# A minibinder for a Chloroflexota sugar ABC transporter substrate-binding protein

Our target was a sugar ABC transporter substrate-binding protein from Chloroflexota, possibly just one domain of it.

Target sequence: MSTNQGFSRRNFLKGGMFAGGGLLAANLFAFMEYRRAHAQDQPLRAAMSSAGLAGTWNAQGQEAALRWGELLGVDITWFDGEFDPAIQRGRIDQMATETWDFVAIQPGSIGTLVEPVQAMIDAGTPVIDMDTLIAPLDQLQAMGILTLIAPNNVFMSESVVRILMQRMGGAGKIAHIGGQPGHTGAQARGQGFLNVVAQYPDVEVVADEPANWDNAQAAALTETILNRNPDLKAIFADNDDMALAAQQAVANAGLTDQVFVGGVDAMTNAIEAVADGRLVATARNSSTRIHGWSVIAGAYAATVGLEEARNNVPFFVLADGPLITNEIDSNPDLAAEPWKLNNYGLSVAEGLIWAENQLVF

Starting minibinder: MSPIILMVQNLFDFVFGILEKFSEDDDEFGDDLAKFYKKFRELLKDKRKHHDDDDDDDLFDELMADLKDIFKDF

Predicted structure:
């Protein structure tokens, strides 16, 4: 049994009606009470790294993480990867030279951070893998990662691409604008794109190329695709930033009535673009859940001890979110269950309401 | 709207995602979790209507205490 017993566990075990789940819930309330009472006089010291803070998704996540740090007493030092895996590796090498109560890392490219992360784990530091994979799942377990907190990237891309197939009438030319090639979210979204298109024998993929999460690259790539394929019908982009840049290039070419565009993240401006017809769909990849839950999980491990945290926090935590499209308005049954647990889609009207509160959506 | 209310919602979405794992083996627990989630949503909706002020430093602790009391009913 763990020797770290920092909470009055027995006070929260009196209920008994929540066998295993009730013990975890009671432990959470005790943990939060403890952190709130000691946030100012016993701050935790954490490090976090994003693939690139220039992205709106990552900036939103950082804001959520910092707000949780304020509530729980976590001083967060941020190590920006600048959308360059070599820069991020250097940042993580630097991070690994210091001692942290926990760390949370969104790798920009799989495999590039394994050595310094393993060194921190070996030193006893709780490490959370945020959003994308530091290494393949079995290697993450062998390394001793506390938890992977990630969205369902295949669902997100498949659901958006299905809307594009409907809008194209199941035939014609489509292009895919990808993120960075080593980013496992981009890899999964690319796979979901191909899974859906494979079901449509009359659809031709005319481009499947990276734009590296970069708006200027996405715009330039779109211009090239449009020049080569004047009959293009659709574009799927791995995130909203690139989707909106691609959509602007479509508009500049005078092709908004011909070329349908879809993205991923459900950032406020993308939901607004779905509302006004510039995008056909986006799917929520919740930066706020992924980053906020990482701070919560890390602070928990730092408070109760890593062994107890490993018993209570699942190795994989799904930060799921809904499809947002105008095509949902005719399907009221999609919102019949709690949005977090079983949401398959939101109407644009519902999406806009949630978008005003993106720090939690 | 106060970001504190939204952050409590975010926290309990995390908790509910973890707790849902236990409902796979226990339908009665799953039903109780759904009832608790409904009361949770009603509490947050009520606080949104009656707390348009974002300067309440005690709001997080008040919400956690209210939710703890609701949780004890299950």
């Amino acid at each position: 049994m763990s020797t770290n017993q920092g909470f009055s566990r027995r006070n929260f075990l009196k209920g008994g009606m929540f066998a295993g789940g009730g013990l975890l819930a009671a432990n959470l309330f005790a943990f939060m009470e403890y952190r709130r009472a000691h946030a100012q006089d016993q701050p935790l010291r954490a490090a976090m790294s994003s693939a690139g803070l220039a992205g709106t998704w990552n900036a939103q996540g950082q804001e959520a993480a910092l707000r949780w740090g304020e509530l729980l007493g976590v001083d967060i030092t941020w190590f920006d990867g600048e959308f360059d895996p070599a820069i991020q590796r250097g940042r993580i090498d630097q991070m690994a030279t210091e001692t942290w109560d926990f760390v949370a890392i969104q790798p920009g490219s799989i495999g590039t951070l394994v050595e310094p992360v393993q060194a921190m784990i070996d030193a006893g530091t709780p490490v959370i893998d945020m959003d994308t994979l530091i290494a393949p799942l079995d290697q993450l377990q062998a390394m001793g990662i506390l938890t992977l907190i990630a969205p369902n990237n295949v669902f997100m891309s498949e659901s958006v691409v299905r809307i594009l197939m409907q809008r194209m009438g199941g035939a014609g030319k489509i292009a895919h604008i990808g993120g960075q090639p080593g980013h496992t979210g981009a890899q999964a979204r690319g796979q979901g794109f191909l899974n859906v298109v494979a079901q449509y024998p009359d659809v031709e993929v005319v481009a499947d190329e990276p734009a590296n999460w970069d708006n200027a690259q996405a715009a330039a790539l779109t211009e090239t695709i449009l020049n080569r394929n004047p009959d293009l019908k659709a574009i799927f982009a791995d995130n909203d930033d690139m989707a909106l840049a691609a959509q602007q290039a479509v508009a500049n070419a005078g092709l908004t009535d011909q070329v349908f565009v879809g993205g991923v993240d459900a950032m406020t401006n993308a939901i607004e673009a779905v509302a006004d017809g510039r995008l056909v769909a986006t799917a929520r990849n919740s930066s706020t859940r992924i980053h906020g839950w990482s701070v919560i999980a890390g602070a928990y491990a730092a408070t109760v001890g890593l062994e107890e945290a490993r018993n209570n926090v699942p190795f994989f935590v799904l930060a799921d979110g809904p499809l947002i499209t105008n095509e949902i308005d005719s399907n009221p049954d999609l919102a019949a269950e709690p949005w977090k647990l079983n949401n398959y889609g939101l109407s644009v009207a519902e999406g806009l309401i949630w978008a005003e509160n993106q720090l939690v959506f | 709207m106060s970001p504190i209310i939204l952050m409590v919602q975010n926290l309990f979405d995390f908790v509910f995602g973890i707790l849902e794992k236990f409902s796979e083996d226990d339908d009665e627990f799953g039903d109780d979790l759904a009832k608790f989630y409904k009361k949770f949503r009603e509490l947050l909706k009520d606080k949104r209507k009656h707390h348009d002020d974002d300067d309440d430093d005690d709001l997080f602790d008040e919400l956690m205490a209210d939710l703890k009391d609701i949780f004890k009913d299950f």

All the structures and binding outcomes here came from computation, and none was measured.

## Binder helix 1 and the far end of helix 3

The first step, L11Y+F14Q+E20F, probably impaired binding severely. Binder Leu11 had nestled among the target's Leu28, Met32, Trp68 and Ile296, and Phe14 had rested on its Trp293 and Val317, while Glu20 only grazed the target. The variant could not be placed reliably. Bringing a hydroxyl and an amide onto greasy surfaces may have been costly, and the starting design remained the baseline.

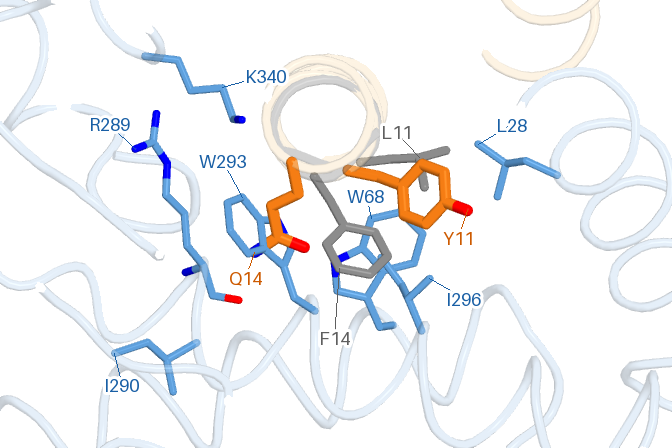
L11Y and F14Q laid onto the baseline's pose near target Trp68, Trp293 and Ile296, with old side chains gray, new ones orange and target residues blue. Only one of the repeated predictions is pictured each time, with dashes for its possible hydrogen bonds; the text goes by what most predictions agree on, which may be fewer bonds.

Step two, P3L+F16A+F22I+F71L, weakened predicted affinity. Binder Pro3 and Phe16 had offered little contact, but Phe22 had lain over target Gly20 and Gly21, and Phe71 had spanned target Phe18, Gly22, Ala25 and Phe29. Glycines and alanines leave shallow surfaces that a flat ring can cover, so losing those rings might explain why no dependable pose emerged. We kept the baseline.

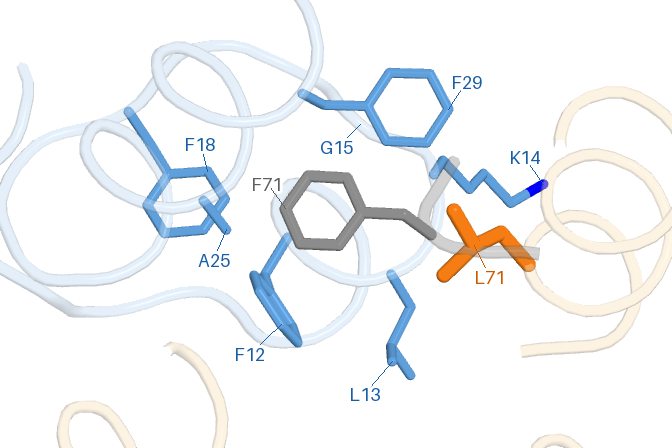
F71L beside target Phe18, Ala25 and Phe29.

For step three, F12Y+R48K, the computed verdict was strongly unfavorable. Binder Phe12 had leaned on target Phe29, and Arg48 had no lasting contact. Perhaps the added hydroxyl had nowhere to go, but without a trustworthy pose, the contacts could not explain so large a loss. The pair was dropped.

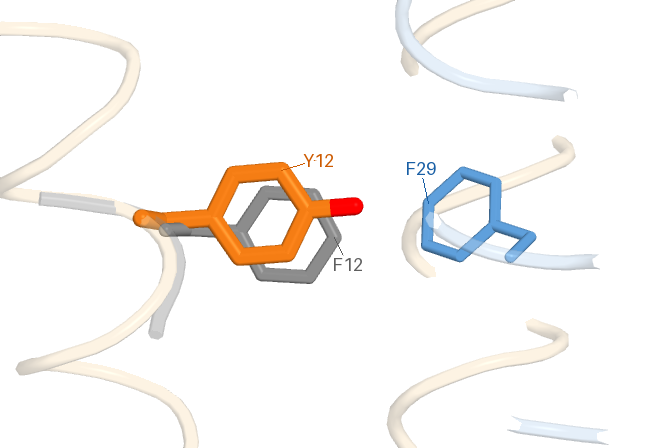
F12Y next to target Phe29.

At step four, P3E+L11F, the prediction was better binding. Binder Pro3 had only brushed target Arg67, whereas Glu3 formed a salt bridge with it and also lay against target Leu359. At binder position 11, phenylalanine kept the contacts with target Met32, Trp68 and Ile296 but gave up Leu28. Charge pairing and fuller hydrophobic packing were both plausible contributors, and both mutations entered the new baseline.

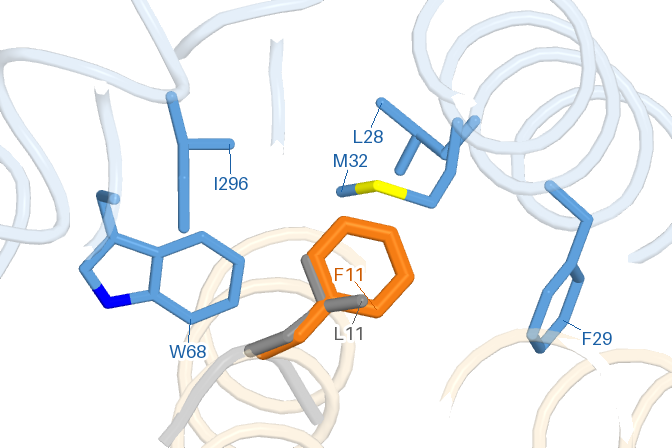
L11F among target Leu28, Phe29, Met32, Trp68 and Ile296.

After step five, F11L+F14H+F16I+E20N, the binder was expected to lose affinity. The pose moved, and binder Leu11 touched only target Leu28. Binder Phe14 had covered target Trp293, Ile296 and Val317, but the smaller, more polar histidine held only Trp293. Binder Ile16 reached target Trp339, and Asn20 settled on Trp339 and Lys340, apparently too little to compensate. The baseline stood.

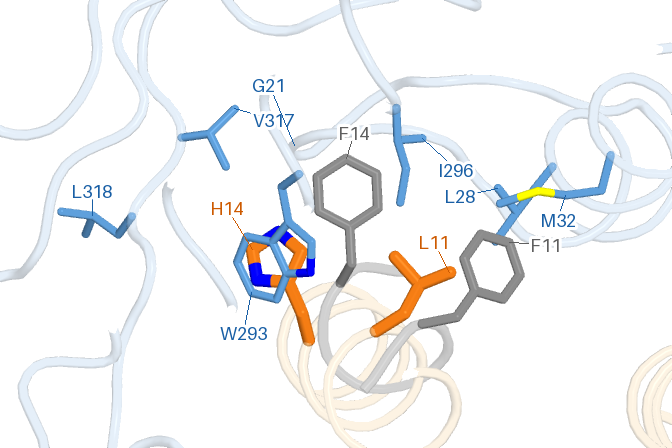
F11L and F14H near target Leu28, Met32, Trp293, Ile296 and Val317.

## Around target Trp68 and Phe29

The step six variant, M7L+G30I, was modelled as about as strong a binder as the baseline. Binder Leu7 retained methionine's contacts with target Trp68 and Leu71, trading Arg67 for Leu359. Binder Ile30 reached target Trp339, where glycine had made no stable contact. Either aliphatic side chain seemed acceptable at position 7, but neither mutation was carried forward.

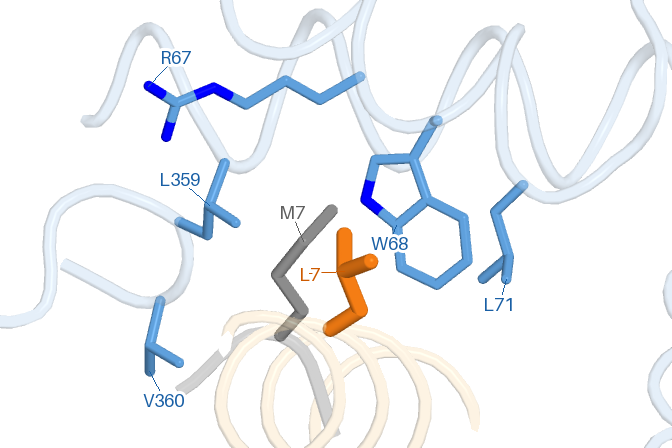
M7L beside target Arg67, Trp68, Leu71 and Leu359.

Step seven, R48Y+M64T, probably impaired binding. Binder position 48 stayed at the fringe of the interface. Met64, however, had reached from helix 3 to target Phe29 and Met32, and threonine lost both. A short, polar side chain presumably could not bridge that gap, and we left the baseline alone.

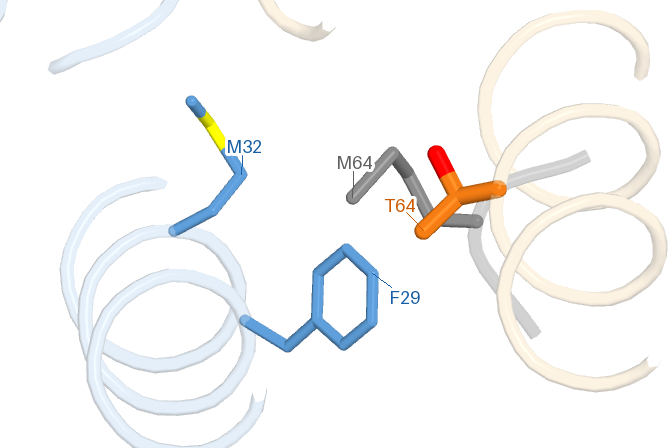
M64T facing target Phe29 and Met32.

With step eight, M7L+I18Y+E20R, predicted affinity fell sharply, and no reliable pose remained. Since Leu7 had been tolerated earlier, suspicion fell on the other mutations. Binder Ile18 had fitted against target Leu24 and Pro314, where tyrosine may have been too bulky. Arg20 reversed a charge close to target Lys340, inviting repulsion. The variant was set aside.

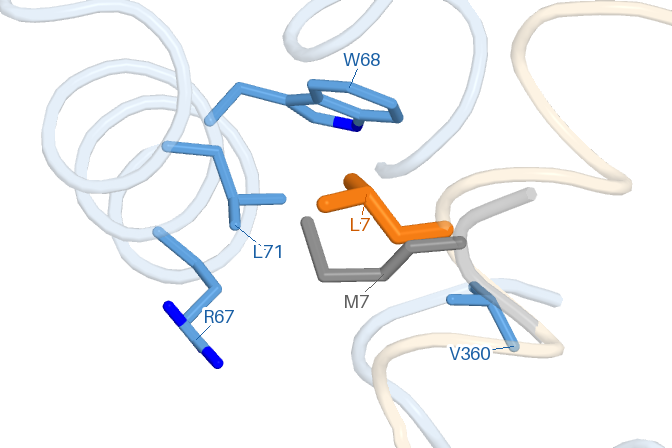
M7L laid onto the baseline's pose near target Arg67, Trp68, Leu71 and Val360.

On step nine, N10Y+F14I+F71L, the computed call was heavily unfavorable. Binder Asn10 had hydrogen-bonded to target Trp293, an arrangement the much larger tyrosine was unlikely to reproduce. The binder also lost the Phe14 ring from that same tryptophan, and the Phe71 ring from target Ala25 and Phe29. With no convincing pose, we could not apportion the loss, and the baseline stayed.

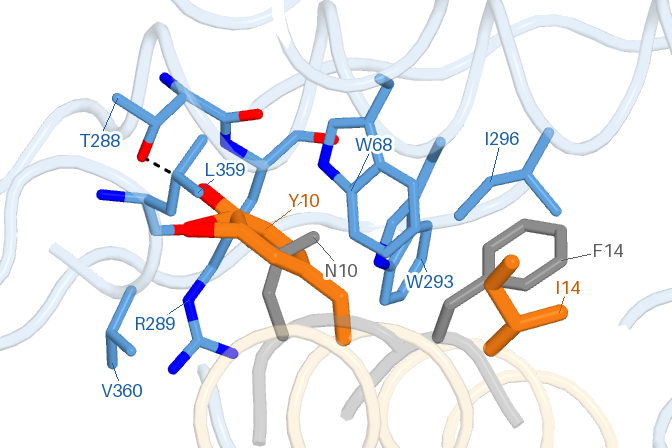
N10Y and F14I near target Trp68, Arg289, Trp293 and Ile296.

Step ten, Y37A+F60L+F71M, drew a prediction of far worse binding. Binder Tyr37 had hydrogen-bonded to the backbone of target Pro338 and touched Trp339. Phe60 had sat among target Met32, Arg36, Trp68 and Leu71, and Phe71 was again replaced. Removing these rings together likely stripped away too much packing. The variant had no well-defined pose and was discarded.

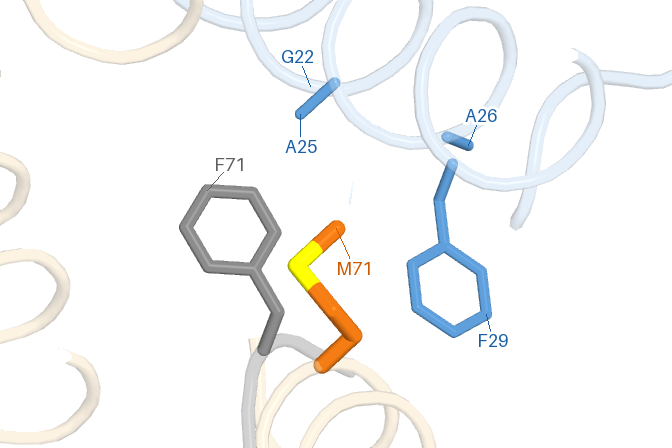
F71M beside target Gly22, Ala25, Ala26 and Phe29.

## The target's Pro314 loop and the flanks of binder helix 1

After step eleven, L6N+K21H+F22Y, the binder was expected to gain affinity. Binder Asn6 kept leucine's contacts with target Asn357 and Val360 and added a hydrogen bond to Asn357. His21 rested on target Pro314, as lysine had. Tyr22 stayed on target Leu24, reached Pro314 and hydrogen-bonded to the backbone of Asn312. These polar groups found partners while preserving the packing, a plausible source of the gain. All three mutations joined the baseline.

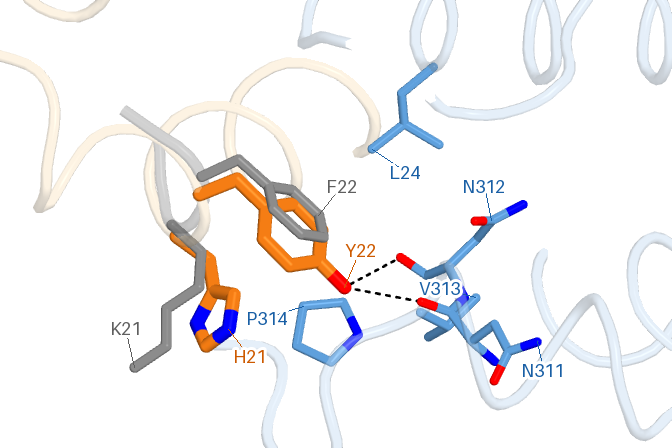
F22Y and K21H near target Leu24, Asn312 and Pro314.

The step twelve variant, G17T+E20F+F29Q+F74L, was modelled as the stronger binder. Binder Thr17 reached target Trp293, which glycine had not. Phe20 lay on target Trp339, giving up glutamate's contact with Lys340. Binder Gln29 left target Gly21 and, like Leu74, only skimmed the surface. Elsewhere, binder Asp57 gained a salt bridge with target Arg67, while Asn10 kept only its backbone hydrogen bond to Trp293.

Covering the target's tryptophans may have helped, though no mutation was isolated. E20F had also been in step one, so that loss more likely came from its companions. This variant became the baseline.

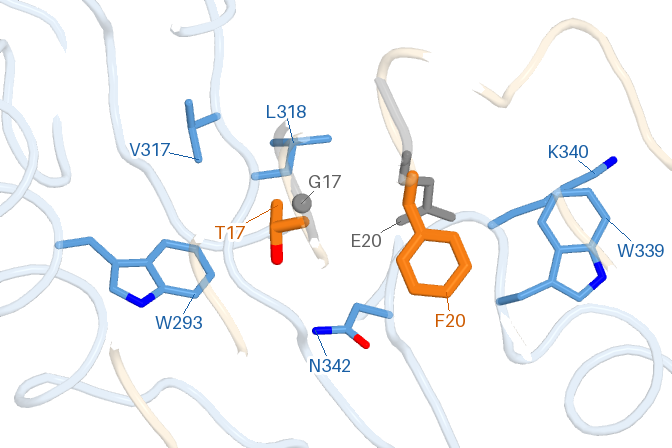
E20F and G17T near target Trp293, Trp339 and Lys340.

Step thirteen, Y22F+D58E+F60Y, probably impaired binding. Binder Phe22 kept its packing but, lacking the hydroxyl, lost the hydrogen bond to target Asn312. Tyr60 bonded to target Glu33 and stayed on Arg36, but left Met32, Trp68 and Leu71 as the pose shifted. Binder Glu58 lost aspartate's faint touch on target Arg36. The new hydrogen bond seemed a poor exchange for these losses, and the baseline held.

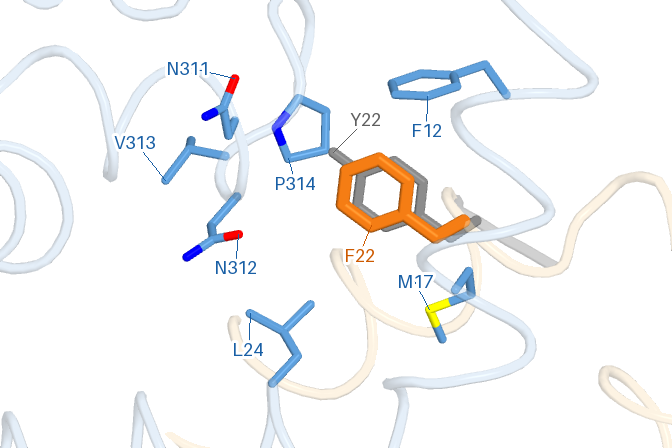
Y22F beside target Leu24, Asn312 and Pro314.

Step fourteen, E3V+F11L+D25E+D27M, weakened predicted affinity. Binder Val3 still touched target Arg67 and Leu359 but could form no salt bridge. Leu11 kept target Met32 and picked up Trp68, yet lost Leu28, Phe29 and Ile296. Binder positions 25 and 27 stayed clear of the target. Removing both features gained at step four supported their joint value without separating them, and we retained the baseline.

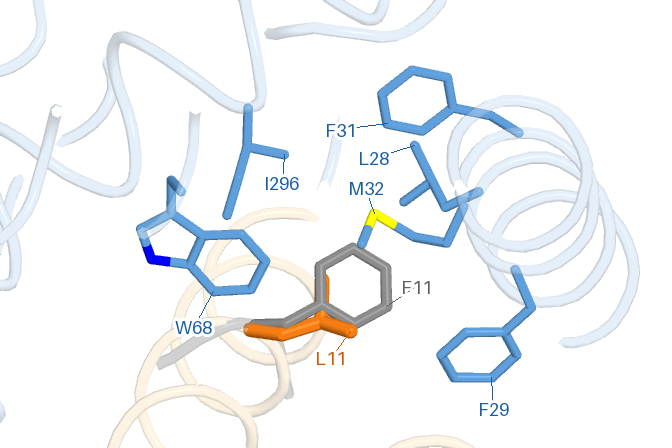
F11L among target Leu28, Phe29, Met32, Trp68 and Ile296.

## The interface as a whole

The best design was the one from step twelve, carrying P3E+L6N+L11F+G17T+E20F+K21H+F22Y+F29Q+F74L. It was predicted to bind far better than the start, with a confidently modelled interface.

Its sequence: MSEIINMVQNFFDFVFTILFHYSEDDDEQGDDLAKFYKKFRELLKDKRKHHDDDDDDDLFDELMADLKDIFKDL

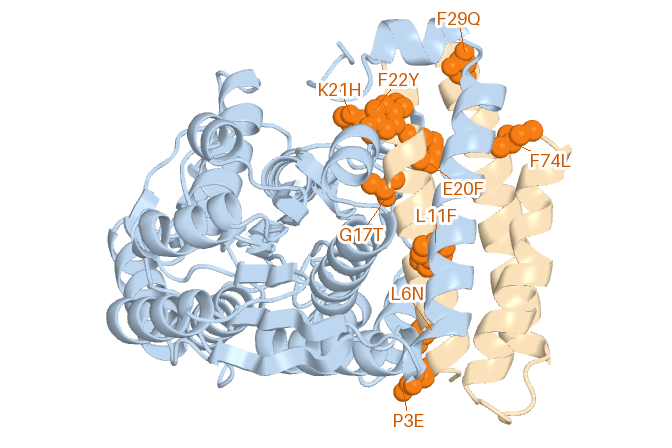
The whole final complex, with the target pale blue, the binder pale orange and side chains that differ from the start as orange spheres.

So what did this target want? The predictions favored a hydrophobic face built from binder helices 1 and 3. Phenylalanines at 11, 12, 14, 60 and 71 covered the target's nonpolar surface around Phe29, Met32, Trp68, Trp293 and Ile296. Aliphatic side chains filled in around them: methionine or leucine at 7, isoleucine at 18 and a long methionine at 64.

At the edges, the predictions favored side chains with specific partners. Binder Glu3 and Asp57 paired with target Arg67, Asp13 with Arg289, Asp61 with Arg36, and Lys68 with Glu33. Binder Asn10 and Tyr22 hydrogen-bonded to target Trp293 and Asn312, while Thr17 and Phe20 covered target Trp293 and Trp339.

The predictions disfavored variants that shrank the central rings, shortened binder Met64, or added hydroxyls at 11, 12 or 60. Tyrosine suited position 22, where its hydroxyl had an acceptor and its ring stayed packed. Because mutations always came in groups, each of these preferences remained an inference.